# Varying a nanobody against the ribonuclease VapC

The target is VapC from Nocardioides, a member of a ribonuclease family known from bacterial toxin-antitoxin systems. The binder is a nanobody, a single antibody domain with three variable loops (CDR1 to CDR3) on a framework.

Target sequence: MYTAYVDSSLLVKVMLEEVESAAVREWVSGNIVLVSSRLLEAEMRRVAARSGIPQADASEALSYVNLVDVPPSAYFGAGIHPDPDLRTLDALHVTVATMIGVDAIATYDVKMAATANAVGLAVITPS

Starting nanobody: EVQLVESGGGVVQPGGSLRLSCVASRISLSSHNMAWYRQTPGNQRDWLATIVSDGETLYADSVKGRFTVSRDNAKNTVYLQMNSLRPEDTALYYCRDYDDKYWGQGTLVTVSS

The predicted pose of the binder on its target:
């Protein structure tokens, strides 16, 4: 089974109407196992609130993804991440992704993609 | 040559318990991240749990509090203790060695009355 860690830059396309949204909706319905941290839930619900989107739509998008609570050790791992320019939330996402043991990071964020490549993870950008 | 072999699957009533084992040959698991996955009869594929090389554990929301992953390095074995089993837990259960990308053959768990 192929496992991808998804971030908000990707999953928001499910509840928005952007050029990539059709590709993302098809992709999340496919055979890839989708995982993320509970940070993603907060991020998705904040986007829905800011954009006037019903919380039910955020819940539906999140239903594609296996969520995990961020473990205490991930905060230490994110804090000591060797890239000094990596933002804290991105460092937490990458740290949890490596702890889960994923094959890829699925993202539209260029910094996250570069970070994934630096640690030997494949990058998925549906289009 | 490297093999991961799951065992301990079977038929159990709702509310029951099973312990799955994953035994490795020709590699040592003591420094590896190991995970459990399942595939249901409807072809839904789930990540369930990971045990990190340092012993830390992560669980998907769907099994947290009911399932426990553990390892015994002396036996080169990873376990999944499954409690409070439900019919929706019926699936083929796989272990994975993430670091070397090996999969087991799977063990079938059926939860029915």

Numbering runs sequentially along each chain and follows no antibody scheme. The site on VapC combines a hydrophobic patch (V35, V68, P71, M99, I100) with the N-terminus and a polar rim that includes R38, N66, S73 and D103.

All structures and binding outcomes here come from computation, and none has been measured. Each variant is built on and compared with the template, meaning the best design so far. Changes always refer to nanobody residues.

## 1. What do T50R and L58F do?

Both positions are in CDR2. T50 lies against the target's I100 and hydrogen-bonds to its backbone, while L58 rests on the target's V68, P71 and M99.

Result: Computed binding goes down sharply, and no reliable pose emerges. Two larger side chains may crowd the hydrophobic patch, though their effects cannot be separated.

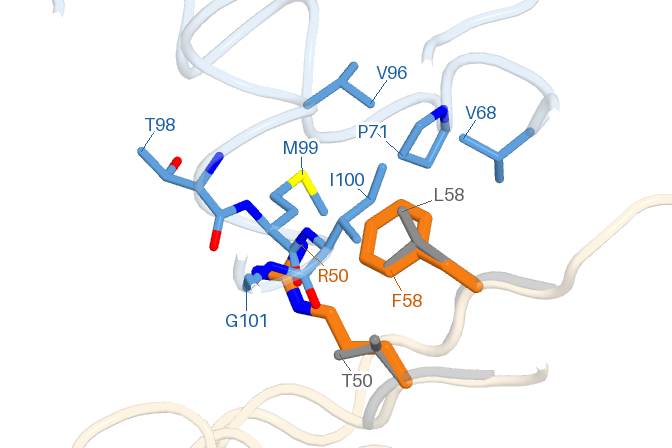
T50R and L58F are overlaid on the template's pose near target V68, P71, M99 and I100, with old side chains gray, new ones orange and target residues blue. These views use one predicted model apiece and draw its polar contacts as dashes; the text counts only contacts that most of the models share.

## 2. How do V52M and L58Y fare?

V52, also in CDR2, touches the target's M99, which it shares with L58.

Result: The predicted effect is strongly negative, and the nanobody cannot be placed with confidence. Again both changes add bulk, perhaps more than the space around M99 allows.

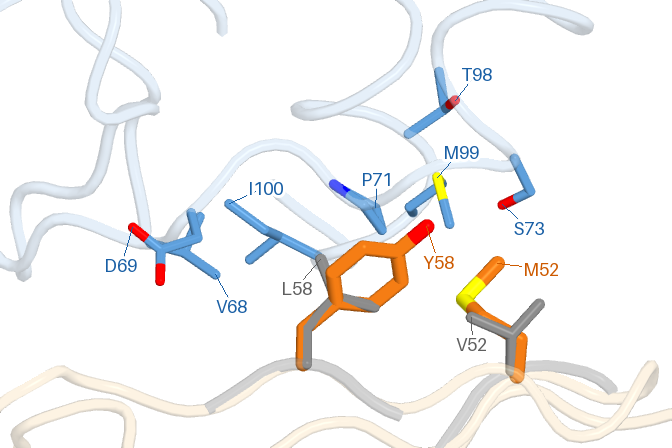
V52M and L58Y are overlaid on the template's pose near target V68, P71 and M99.

## 3. What happens with N33S and R96S?

N33 in CDR1 only grazes the target's T98 and M99. R96 in CDR3 forms a salt bridge with the target's D103.

Result: The pair is expected to reduce affinity greatly, and the pose becomes uncertain. Serine cannot form that salt bridge, which makes R96S the likelier cause, although N33S may contribute.

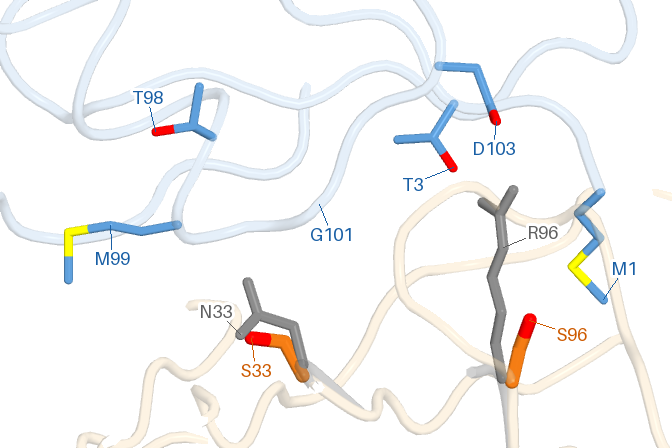
N33S and R96S are overlaid on the template's pose near target T98, M99 and D103.

## 4. What is the effect of T50S?

This change keeps the hydroxyl of T50 and removes its methyl group, beside the target's I100.

Result: Computed binding goes down. Serine retains both the backbone hydrogen bond and contact with I100, so no lost interaction explains the drop. Threonine's methyl may fill space or hold the hydroxyl in position.

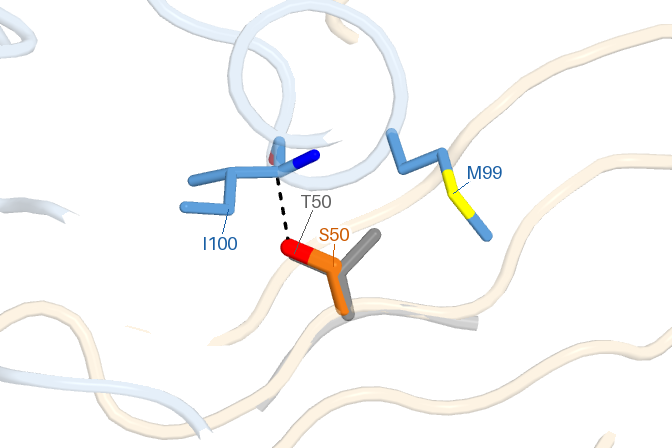
T50S is shown with target M99 and I100.

## 5. How does L58E compare?

A glutamate replaces the leucine that sits on the target's V68, P71 and M99.

Result: The predicted effect is large and negative, with no dependable pose. Burying a carboxylate against nonpolar side chains would strip away its water and offer no partner in return.

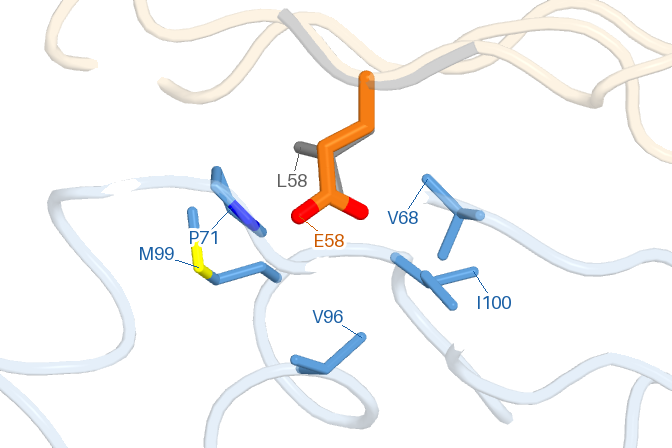
L58E is overlaid on the template's pose near target V68, P71 and M99.

## 6. What does T50P do?

Proline takes the place of the threonine that hydrogen-bonds to the backbone of the target's I100.

Result: Computed binding falls steeply, and the pose is unresolved. Proline has no hydroxyl for that bond, and its ring may also distort the nanobody's backbone.

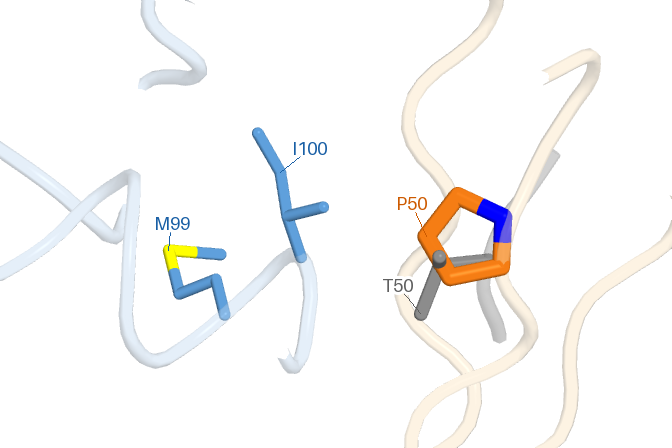
T50P is shown with target M99 and I100.

## 7. What happens with L58R and Y98D?

L58 covers part of the hydrophobic patch. Y98 in CDR3 lies against the target's G101 and V102 and hydrogen-bonds to the V102 backbone.

Result: These changes are expected to reduce affinity substantially, and no convincing complex forms. Arginine puts a charge on the nonpolar patch, while aspartate may be repelled by the target's D103. Either could be responsible.

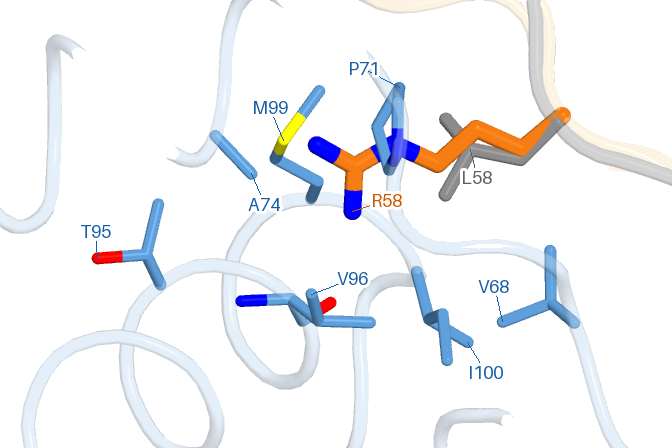
L58R is overlaid on the template's pose near target V68, P71, M99 and I100.

## 8. How do E56T and Y98V fare?

E56 in CDR2 hydrogen-bonds to the target's S73 and touches M99. Y98 contacts the target's G101 and V102.

Result: The predicted effect is positive, and this variant becomes the template. T56 keeps the bond to S73 and now rests on P71, while V98 retains only the G101 contact. In the framework, D61 loses a backbone bond to the target's L67 but also escapes the like charge of its D69.

A neutral threonine may suit the edge of the patch better than glutamate, but neither change can be credited alone.

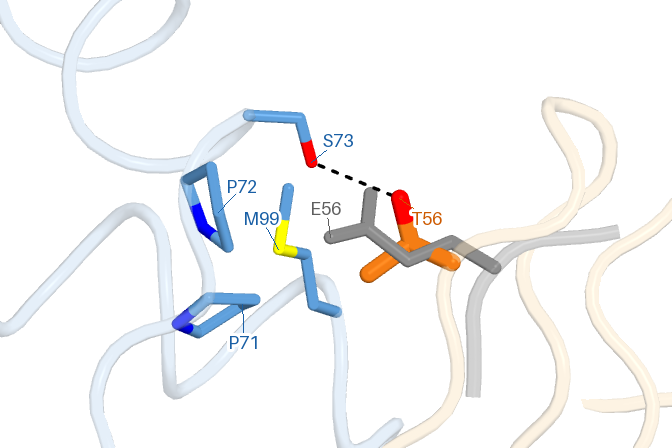
E56T is shown with target P71, S73 and M99.

## 9. What do V52S and R96L do?

V52 provides a nonpolar contact with the target's M99, and R96 pairs with its D103.

Result: Computed binding goes down a long way. S52 only brushes the target, and L96 finds no stable contact. The nanobody shifts, gaining some contacts but losing others, including the hydrogen bond from T56 to the target's S73. Giving up both a packing contact and a charge pair probably loosens the original pose.

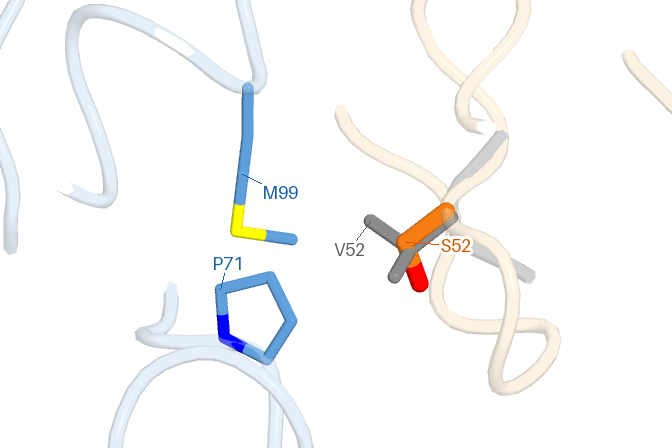
V52S is shown near target P71 and M99, with the old binder overlaid on the new pose.

## 10. What is the effect of L58S?

In this template, L58 touches the target's P71 and M99. Serine is smaller and polar.

Result: The change is expected to reduce affinity sharply, leaving no trustworthy pose. Serine adds neither bulk nor charge, so simply losing leucine's nonpolar surface appears to be costly.

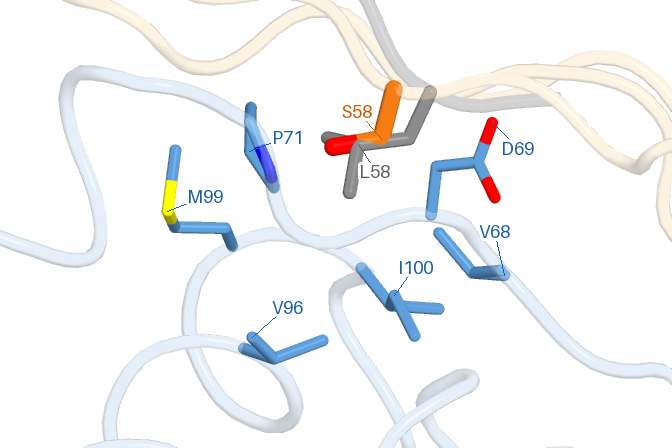
L58S is shown with target V68, P71, M99 and I100.

## 11. How does R96D compare?

This change reverses the charge of the residue that forms a salt bridge with the target's D103.

Result: The predicted effect is strongly negative. D96 makes no lasting contact with the target. As a single change, it points to the lost salt bridge, possibly compounded by repulsion between two aspartates.

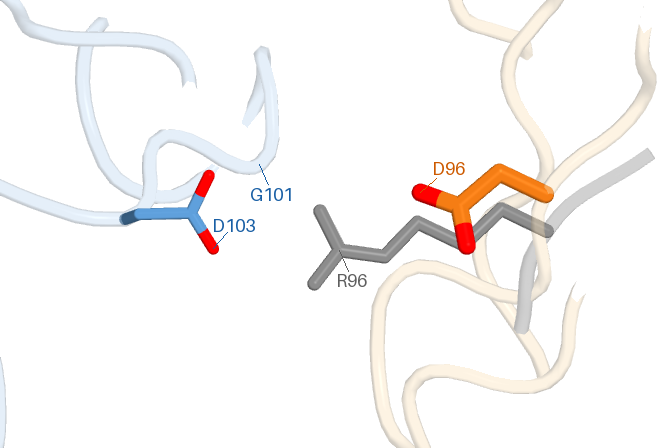
R96D is shown with target G101 and D103.

## 12. What happens with V52I and D54L?

V52 sits on the target's M99, while D54, also in CDR2, hardly reaches S73.

Result: Computed binding drops heavily, and the pose is no longer well defined. The original contacts do not explain so large a loss. Isoleucine may be too big, or the aspartate may help shape the CDR2 turn.

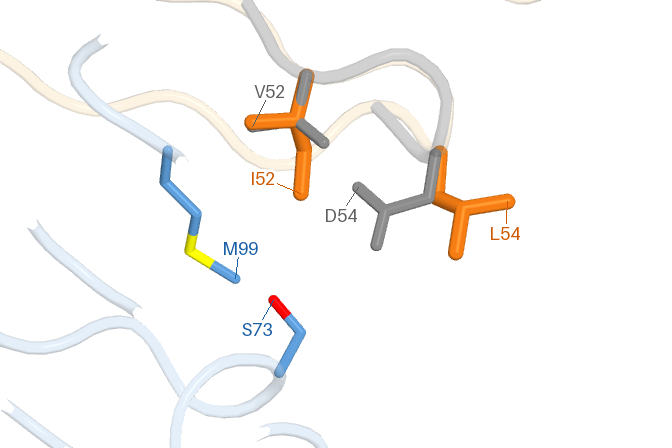
V52I and D54L are shown with target S73 and M99.

## 13. How do L58V and R96H fare?

Valine shortens the side chain touching the target's P71 and M99. Histidine replaces the arginine paired with its D103.

Result: The pair is expected to reduce affinity. V58 contacts V68 instead, and H96 has no steady partner. The pose shifts, and the nanobody loses its links to the target's T3, R38 and S73 while picking up others.

The loss is milder than with the other replacements at 58. Valine's nonpolar character may help, although the second change clouds the comparison.

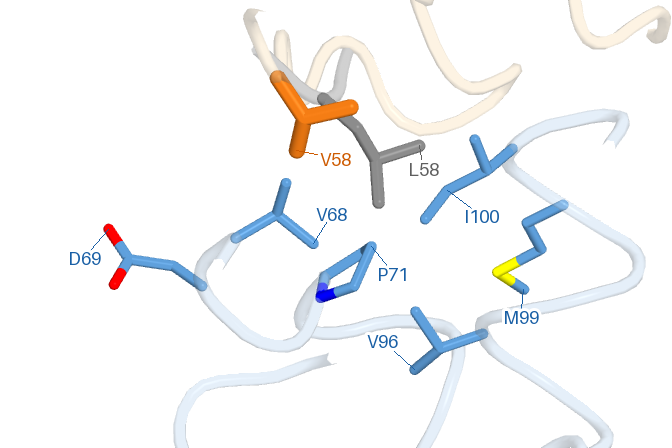
L58V is shown with target V68, P71 and M99.

## 14. What does R96G do?

Glycine removes the entire side chain that reaches the target's D103.

Result: Computed binding goes down greatly. G96 makes no stable contact, and although the nanobody's K101 now forms a salt bridge with D103, it does not make up the loss. Arginine's particular reach and geometry seem to matter, or glycine may make CDR3 too flexible.

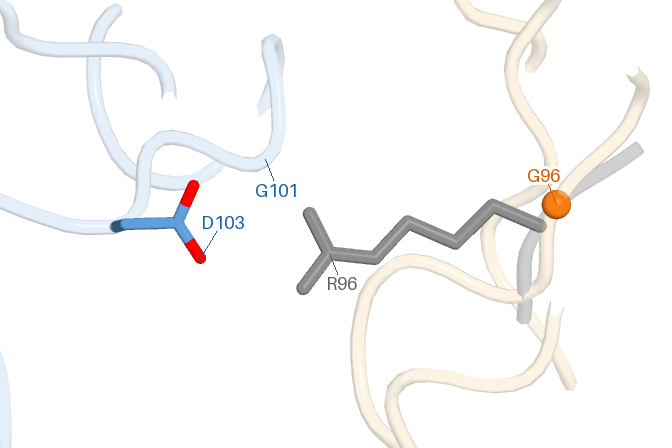
R96G is shown with target G101 and D103.

## 15. What happens with N33F and T50Y?

Aromatic rings replace N33, which skims the target's T98 and M99, and T50, which bonds to the backbone of its I100.

Result: The predicted effect is heavily negative, with no credible pose. Tyrosine's hydroxyl sits too far out to stand in for threonine's, and the two rings may crowd the same stretch of target.

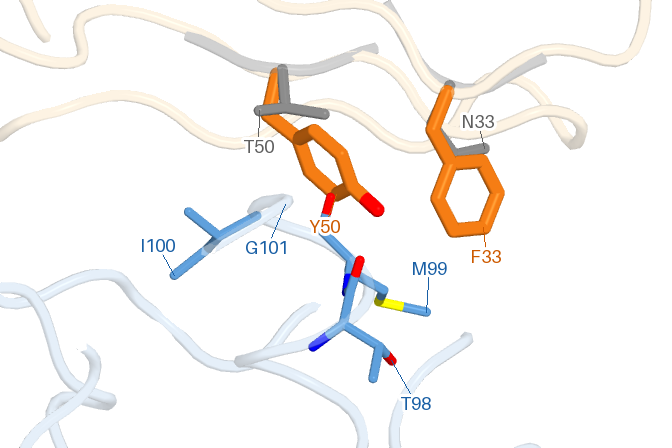
N33F and T50Y are overlaid on the template's pose near target T98, M99 and I100.

## 16. How do D54F and T56S compare?

D54 has only marginal contact with the target's S73. T56 hydrogen-bonds to S73 and rests on P71.

Result: This variant is expected to reduce affinity by a wide margin, and its pose is uncertain. Serine lacks a methyl that may pack against P71. This is also the second large loss with a hydrophobic residue at 54, though neither variant isolates that position.

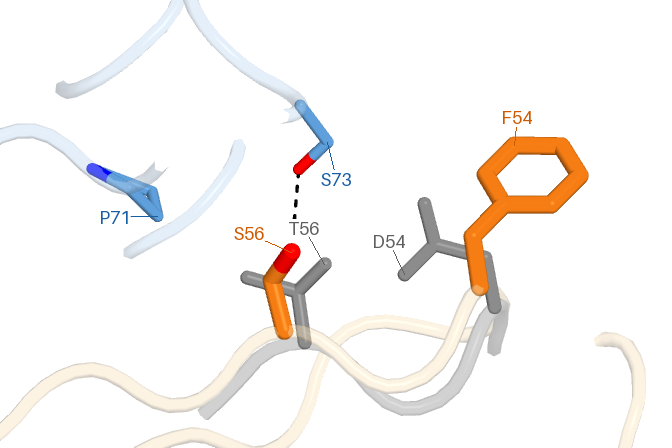
D54F and T56S are shown with target P71 and S73.

## 17. What is the effect of V98N?

V98 in CDR3 touches only the target's G101. Asparagine is similar in size but carries a polar amide.

Result: Computed binding goes up sharply, and the variant becomes the template. N98 keeps the G101 contact and adds a hydrogen bond to the backbone of the target's I100. R96 gains a bond to the G101 backbone, and D61 recovers its backbone bond to the target's L67, though it again lies near the like-charged D69.

The amide probably suits this spot because it can pair with exposed backbone, which valine's side chain cannot do.

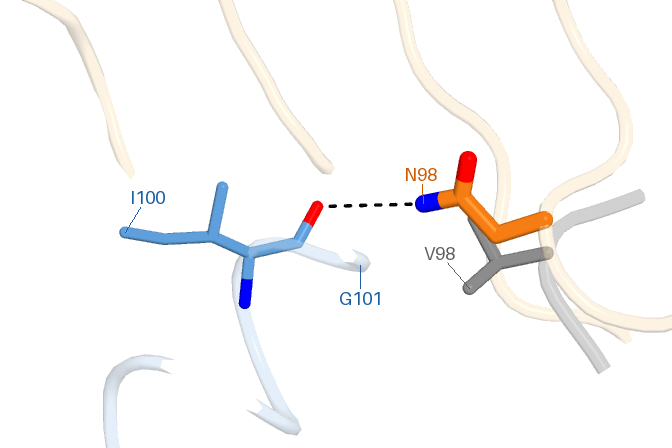
V98N is shown with target I100 and G101.

## 18. What does Y59I do?

Y59 in CDR2 makes only faint contact with the target's L67 and V68.

Result: The change is expected to enhance affinity, and it is kept. I59 itself remains almost out of contact. However, the nanobody's W47 and S62 gain hydrogen bonds through their backbones to the target's N66, and D61 packs against L67. The benefit appears indirect, perhaps because the neighbouring framework settles closer to the target's strand.

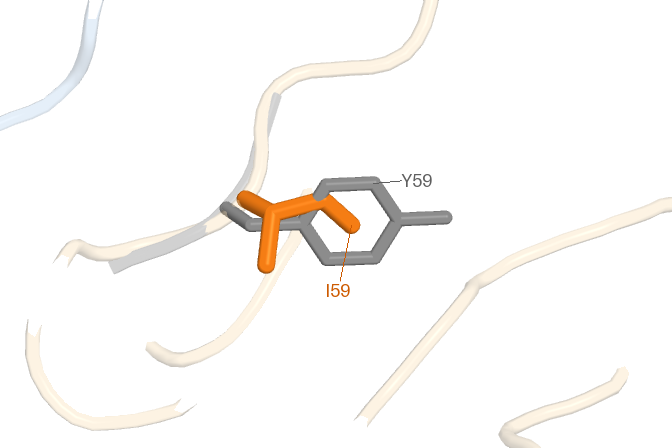
Y59I is shown, with no target residue near enough to be drawn.

## The best design

The best design differs from the start by E56T, Y59I and Y98N, the last reached by way of valine. Its predicted binding is far stronger than the start's, and its interface is modelled with confidence.

Final nanobody: EVQLVESGGGVVQPGGSLRLSCVASRISLSSHNMAWYRQTPGNQRDWLATIVSDGTTLIADSVKGRFTVSRDNAKNTVYLQMNSLRPEDTALYYCRDNDDKYWGQGTLVTVSS

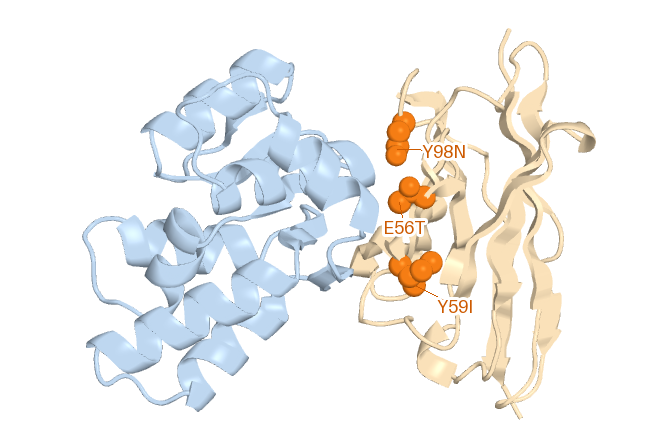
The whole final complex has the target in pale blue, the nanobody in pale orange and the changed side chains as orange spheres.

## What this target wants from a binder

On the hydrophobic patch, the predictions favor a close fit: leucine at 58, valine at 52 and threonine at 50, whose hydroxyl reaches the backbone of the target's I100. Threonine at 56 bridges the target's P71 and S73, although its benefit appears only in a paired change.

In CDR3, they favor arginine at 96 opposite the target's D103, and the small, neutral amide of asparagine at 98 for the backbone of I100. Isoleucine at 59 seems to help its neighbours engage the target's N66 and L67.

The framework supplies the rest of the modelled interface, though these positions are never varied. Y37, R45, Y94 and W103 surround the target's M1, W47 covers its V35, V68 and I100, and D61 and K64 pair with its R38 and D69.

The predictions argue against charged or small polar residues at 58, and against replacing T50 or R96. Added bulk at 50, 52 or 58 and hydrophobic residues at 54 also look unfavorable, with the caveat that these are seen only in pairs of changes.